# A nanobody against a SnoaL-like protein

The target is a SnoaL-like domain-containing protein from Actinomycetes, possibly just one domain of it. All structures and binding effects here are computed, not measured. Residues are numbered sequentially along each chain, not by an antibody scheme.

Target: MLTPEIIAAREQVLAAHLDGESAKDVDAVLATFGGEPAYDLVSAGKTVRGSDDVRKFLQTFFDSMGPNTHIGEAFYHGDDATAVEVLTVFPDGFDGQQTGQVVEVRSMGVFLFDGAEMHTEKLYADVTPLVPFMPWLLDD

Starting nanobody: QVQLQESGGGLVQAGGSLRLSCAASGSIASALALTWYRQAPGKQREWVATMNFRGILQYASSVEGRFTLSRDNAKNTVYLQMNSLKPEDTAVYYCNLYRDSTDYWGQGTQVTVSS

Structure prediction before any mutation:
């Protein structure tokens, strides 16, 4: 049941989640999950599940990227999920290519909730740049 | 339209400190990113540090622990405190404000670190 209180609590969780990602802080991001975390990498058809595996995934993900900040531009709330249009700004290029240029990347996160407790992020993003760091994304 | 003016550069001995300032002609409160870059002669422009709109700070590994980025919204000014300076830090330092898919750049301030 979606109430104004649940919406406000979800937005606080999502703000902390995006801030943790911007800070490349694995512990902060993990803390935004209410239980067993999961990442569903939708475009690759892969799922990373459980605290240990999600921690390893997040560390590799953060290490593969240059400095960045994530901005939630639009929020779409449903009973079981909140979808977020995310703008990511890279002041030194996507993978730290040291270009000295600002790059924008847009993605969508569909965040699955039990009430206000987040348990899964479904990431709708181009994961091609991650493949050199995560070759398992190509596995059948 | 925002104009940025850097100041505080100069000549300093290795191990010394400088504080750079970047004064904006308008509000910096809505910037998505406030960034310092530097460029040494014959080299590409290098990212130094960024503060995002949430106040989250990120530093290049070459300066982390030595440089501190901060801001004063009331004065519309961004600061870069540079401690333990090395000759490798010699460059023109540029302030950048990113907002609404637009970069705003200062003209730069020279920092020269003598050995």
């Amino acid at each position: 049941m979606l109430t104004p209180e649940i919406i406000a609590a979800r937005e606080q969780v999502l703000a902390a989640h995006l801030d943790g990602e911007s800070a490349k802080d694995v512990d902060a991001v993990l803390a935004t999950f209410g239980g067993e975390p999961a990442y569903d990498l939708v475009s690759a058809g892969k799922t990373v599940r459980g605290s240990d595996d999600v921690r390893k995934f997040l560390q590799t993900f953060f290490d593969s990227m240059g400095p960045n900040t994530h901005i939630g531009e639009a929020f779409y709330h449903g009973d079981d999920a909140t979808a977020v249009e995310v703008l990511t700004v890279f002041p030194d290029g996507f993978d730290g290519q040291q270009t000295g240029q600002v790059v924008e990347v847009r993605s969508m996160g569909v965040f699955l909730f039990d009430g206000a407790e987040m348990h899964t992020e479904k990431l709708y993003a181009d994961v091609t740049p991650l493949v050199p760091f995560m070759p398992w994304l190509l596995d059948d | 339209q925002v104009q940025l003016q850097e100041s505080g550069g100069g000549l300093v001995q290795a191990g010394g400190s400088l504080r750079l300032s970047c004064a904006a002609s308008g509000s910096i409160a809505s910037a998505l990113a406030l960034t310092w870059y530097r460029q040494a002669p014959g080299k590409q422009r290098e990212w130094v540090a960024t503060m995002n709109f949430r106040g989250i700070l990120q530093y290049a590994s070459s300066v982390e622990g030595r440089f501190t980025l901060s801001r004063d919204n009331a004065k519309n000014t961004v600061y870069l405190q540079m401690n333990s300076l090395k000759p490798e830090d010699t460059a023109v330092y540029y302030c950048n404000l990113y907002r609404d898919s637009t970069d705003y750049w200062g003209q730069g301030t020279q920092v020269t670190v003598s050995s």

The binder's CDR2 spans a target helix (D19, S22, A23) and a target strand (T69, I71), where CDR1 also lands. Framework residues Y37 and W47 rest on the target loops around P67, P91 and G100, and CDR3 reaches target V89, V102 and E104. Every swap is in the binder, and each variant is built on the running best and compared with it.

## CDR1 and CDR2 along the strand and helix

With L32→R, T35→Q and N52→P, the binder is predicted to bind much less strongly. Binder L32 packs on target I71, T35 grazes target P91, and N52 hydrogen-bonds to target T69. The variant has no reliable pose. Proline cannot make that bond and arginine brings charge to a hydrophobic contact, so either could contribute.

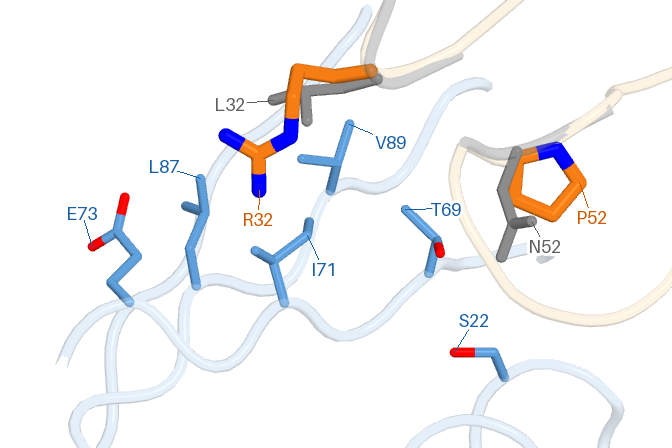
L32→R and N52→P laid onto the earlier pose near target T69 and I71, with old side chains gray, new ones orange and target residues blue. Throughout, dashed lines are the polar contacts of just the one model drawn; the text goes by what most predictions agree on, which may be fewer bonds.

After F53→G and G55→D, the modelled interface is plausibly more stable, and both swaps carry forward. Binder F53 packs on target I71, whereas G53 has no steady contact, nor does position 55 before or after. The contacts do not explain the gain, which might come from loop shape.

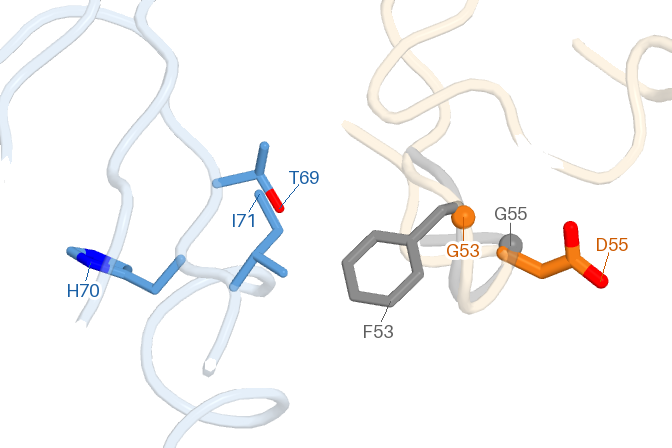
F53→G and G55→D beside target T69, H70 and I71.

In predicted binding, T35→I with I56→K is a large step backward. Binder I35 packs more fully on target P91 than threonine does. However, I56 lies against target D19, S22 and A23, while K56 only brushes D19. Lost helix packing probably outweighs any benefit of a positive charge near that aspartate.

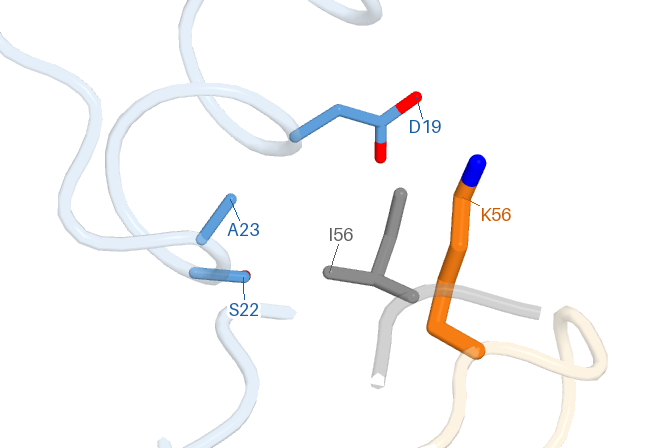
I56→K by target D19, S22 and A23.

Given L32→Y, N52→I and I56→L, the binder is expected to bind far more weakly. No dependable pose emerges. Isoleucine cannot replace binder N52's hydrogen bond to target T69, and the other swaps reshape the side chains on target I71 and the helix. Their effects cannot be separated.

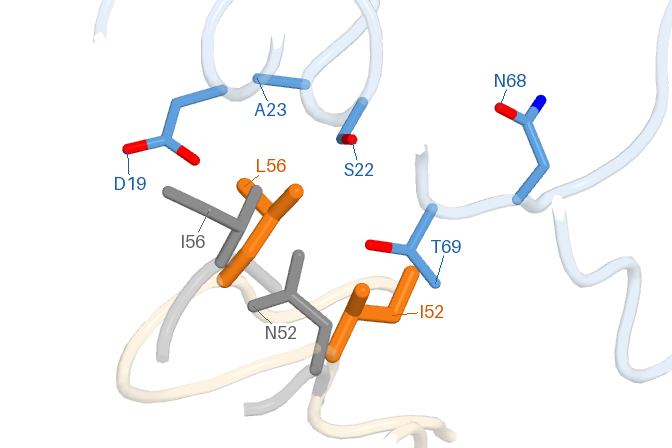
I56→L and N52→I near target D19, S22, A23 and T69.

## CDR2 together with CDR3

The interface after N52→L, R54→N, Q58→E and Y98→L is predicted to be much less stable. The swaps remove binder R54's salt bridge to target D19, along with hydrogen bonds from N52 to target T69, Q58 to the backbone of target S22 and N68, and Y98 to target E104. The binder adopts a different pose, with L52 on target M108, L98 on target K122, and E58 against the like-charged target E85. Losing those polar anchors together plausibly dislodges it.

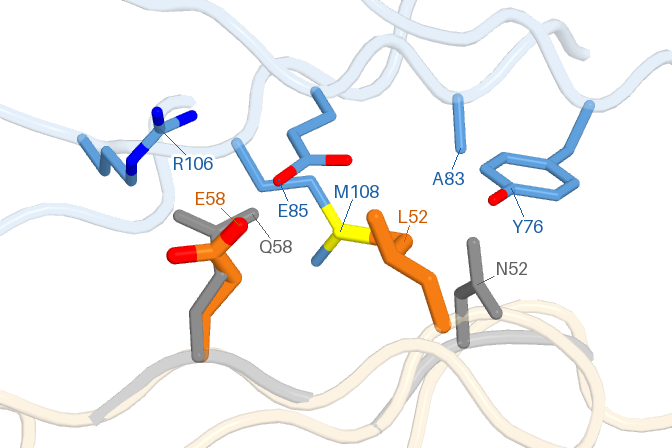
Q58→E and N52→L, with the old binder laid onto the new pose, near target E85 and M108.

For computed binding, T50→I, Y98→F, S101→H and D103→M make a major setback, with no trustworthy pose. In the running best, binder T50 packs on target P91, D103 on target V102, and both Y98 and S101 hydrogen-bond to target E104. Phenylalanine keeps the ring but lacks the hydroxyl, so that acid may be left poorly partnered.

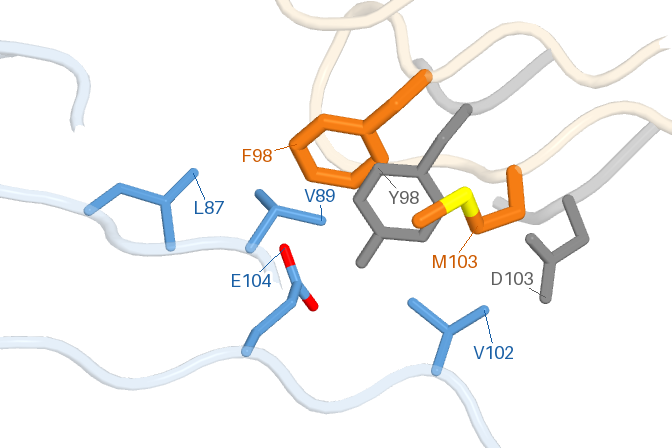
Y98→F and D103→M near target V89, V102 and E104.

If the binder takes Q58→R and S101→P, it is predicted to bind much less strongly. Its placement becomes uncertain. Binder Q58 packs on target P67 and bonds to nearby backbone, a spot that arginine may overfill. Proline gives up binder S101's bond to target E104 and also constrains CDR3.

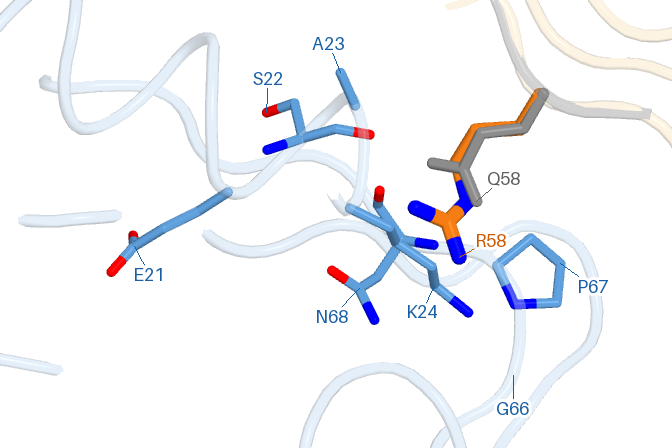
Q58→R laid onto the earlier pose near target S22, P67 and N68.

## The surface around target I71 and P91

With L32→P and T50→K, the modelled interface is plausibly far less stable, and no convincing pose remains. Binder L32 and T50 rest on target I71 and P91, respectively. Neither partner can offset lysine's charge, and proline may bend CDR1 out of place.

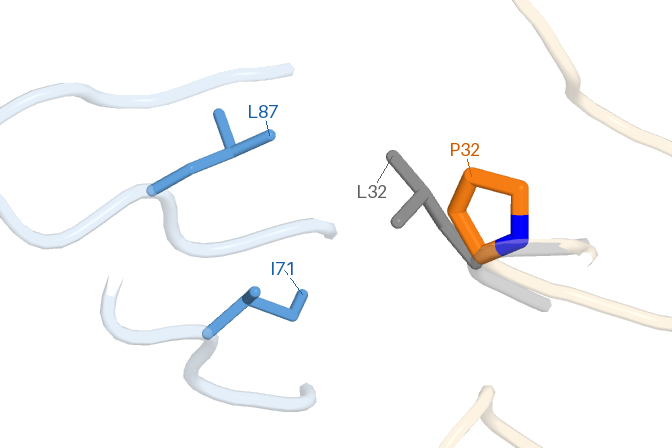
L32→P laid onto the earlier pose beside target I71 and L87.

Combining L32→A, N52→I, R54→K and I56→L is a steep drop in predicted binding. The variant finds no reliable pose. Alanine offers less surface to target I71, and the bond to target T69 is again removed. Lysine and leucine preserve charge and hydrophobicity at the target helix, but their shapes differ and may fit less well.

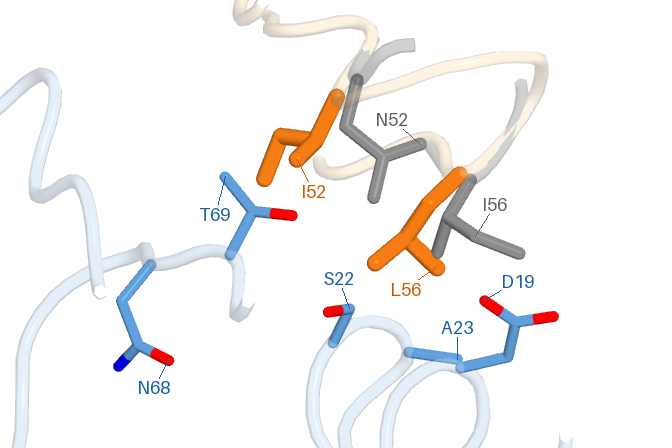
I56→L and N52→I laid onto the earlier pose near target D19, S22, A23 and T69.

Edited by L32→F, T50→R, I56→G and S101→N, the binder is expected to bind much more weakly. Again the pose is unresolved. Glycine removes the side chain covering the target helix, and arginine puts bulk and charge where binder T50 meets target P91. Either could matter, as could the changes facing target I71 and E104.

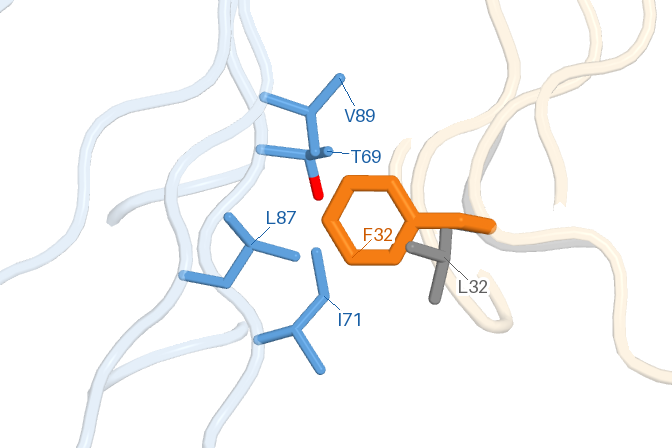
L32→F laid onto the earlier pose near target T69, I71, L87 and V89.

## The helix at target D19 to A23

After R54→Y and Q58→H, the predicted interface is far less stable and has no dependable pose. Tyrosine cannot reproduce binder R54's salt bridge with target D19. Histidine's rigid ring may also miss the backbone of target S22 and N68, which binder Q58 reaches.

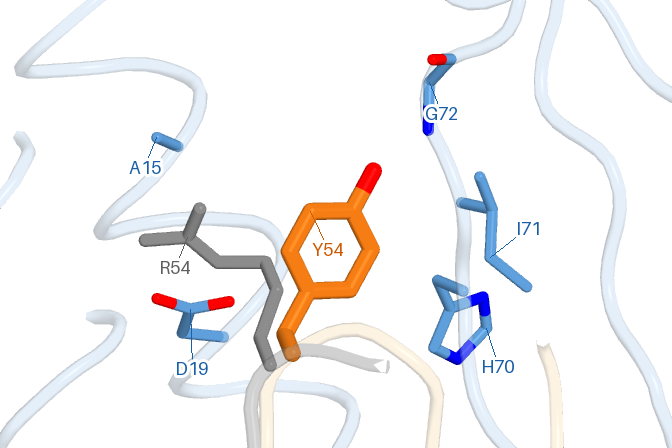
R54→Y laid onto the earlier pose near target D19, H70 and I71.

In modelled binding, L32→I, I56→Y and S101→N fall well behind the running best. Binder I32 keeps target I71 and adds V89. But Y56 touches target D19 and A23 without S22, and N101 only skims target E104 where serine makes a hydrogen bond. These two losses are the likelier causes.

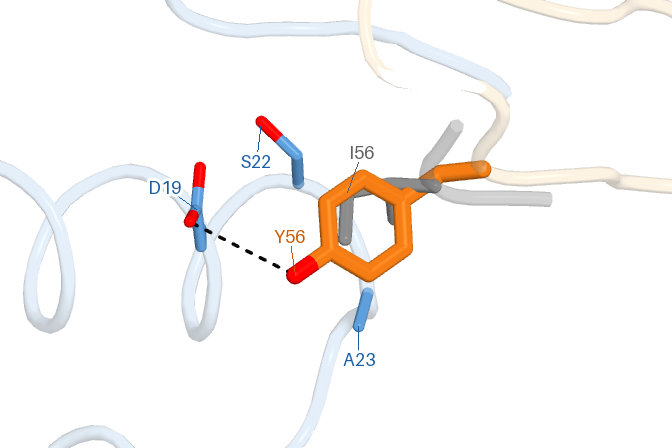
I56→Y against target D19, S22 and A23.

## The CDR loops around target V89 and V102

With A33→L, G53→Y and S101→K, the binder is predicted to bind more strongly, and all three carry forward. Binder A33 and G53 have no steady contacts, whereas L33 packs on target T69, V89 and P91, and Y53 on target I71. Binder K101 loses serine's bond to target E104 and sits near the like-charged target R106. The added packing plausibly outweighs that cost, though no swap is tested alone.

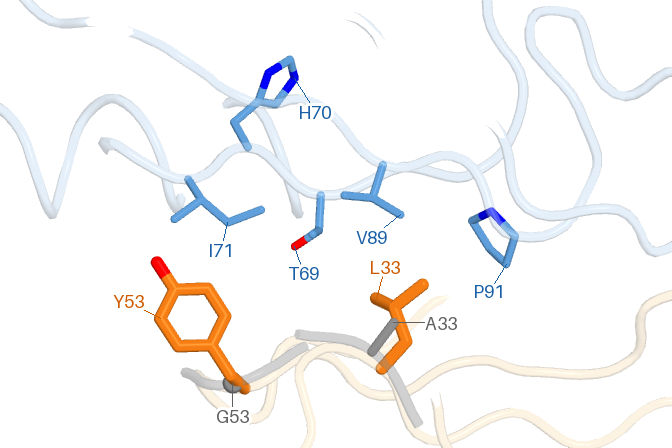
A33→L and G53→Y beside target T69, I71, V89 and P91.

The computed interface after L33→W and K101→R is plausibly much less stable. Binder W33 retains target V89 and reaches V102, but leaves T69 and P91. Binder R101, like lysine, stays close to target R106. With that repulsion present in both designs, a poor fit of the larger ring is the more apparent explanation.

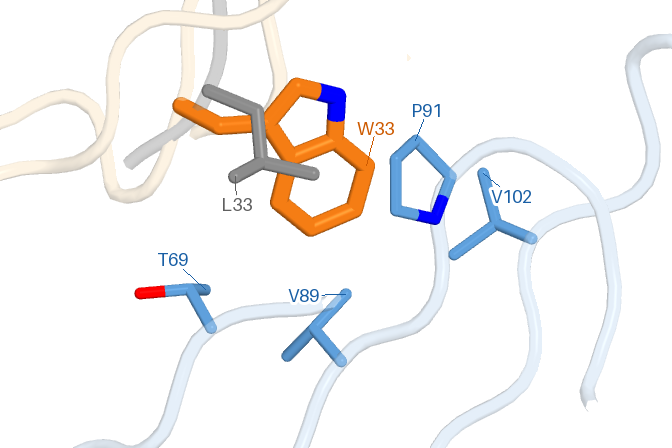
L33→W among target T69, V89, P91 and V102.

In predicted binding, L32→I, Q58→N, T102→V and D103→Q together improve on the running best, and all are kept. Binder Q103 packs on target V102, which aspartate barely reaches in the preceding design, and adds a hydrogen bond to the backbone of target G100. Binder I32 stays on target I71, while N58 keeps the bond to target S22 but gives up N68 and P67. Binder position 102 has no steady contact either way, and packing on target T69 passes from L33 to Y53. The Q103 contacts may drive the gain, but this is an inference.

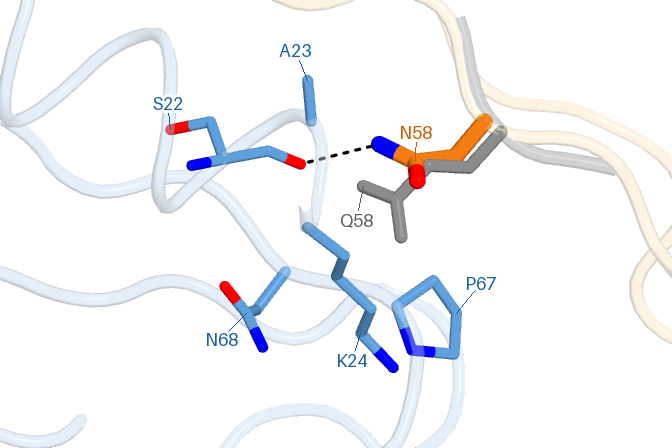
Q58→N near target S22, P67 and N68.

If edited by L33→P, Y53→L and R54→Q, the binder is expected to bind far less strongly. No credible pose is found. The swaps alter binder L33's packing on target V89 and P91, remove the ring from target T69 and I71, and neutralize the partner of target D19. Any of these could contribute.

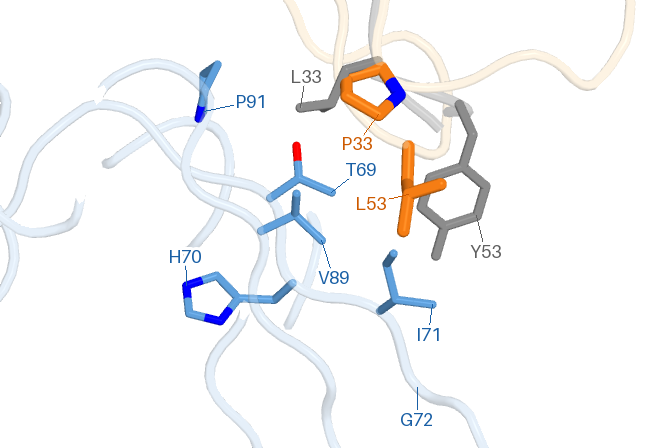
L33→P and Y53→L laid onto the earlier pose near target T69, I71, V89 and P91.

## What this target wants

The best design overall carries L32→I, A33→L, F53→Y, G55→D, Q58→N, S101→K, T102→V and D103→Q. It is predicted to bind far better than the start, with a confidently modelled interface.

Final nanobody: QVQLQESGGGLVQAGGSLRLSCAASGSIASAILLTWYRQAPGKQREWVATMNYRDILNYASSVEGRFTLSRDNAKNTVYLQMNSLKPEDTAVYYCNLYRDKVQYWGQGTQVTVSS

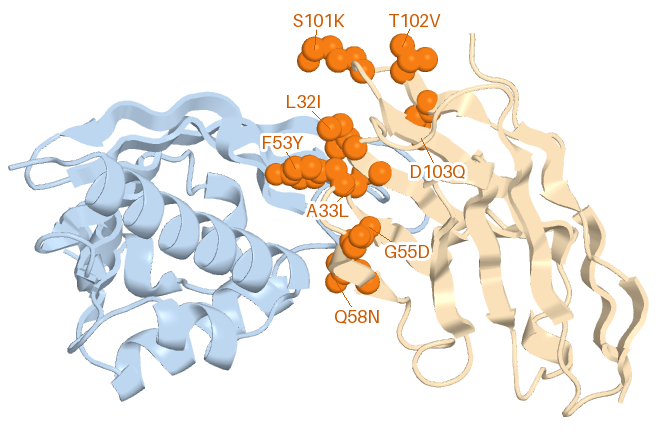
The whole final complex, with the target pale blue, the binder pale orange and side chains that differ from the start as orange spheres.

Swaps always come in groups, so preferences at single positions remain inferences.

At the target helix, the predictions favor binder R54 for a salt bridge to D19, I56 for packing on D19, S22 and A23, and an amide at 58 for the S22 backbone. Across target T69, I71, V89 and P91, they favor leucine or isoleucine at binder 32, leucine at 33, a small uncharged T50, and N52 bonded to T69. Tyrosine fits at binder 53, although glycine is also tolerated. Framework Y37 and W47, never varied, rest on the neighboring target loops.

In CDR3, the predictions favor Y98 packing on target V89 and V102 while bonding to E104, and Q103 reaching the backbone of target G100. Binder K101 forms a salt bridge with target E104 in the final model, despite the nearby target R106.

The predictions argue against replacing binder N52, R54, I56 or Y98, placing positive charge at 32 or 50, putting tryptophan at 33, or introducing proline into the contacting loops.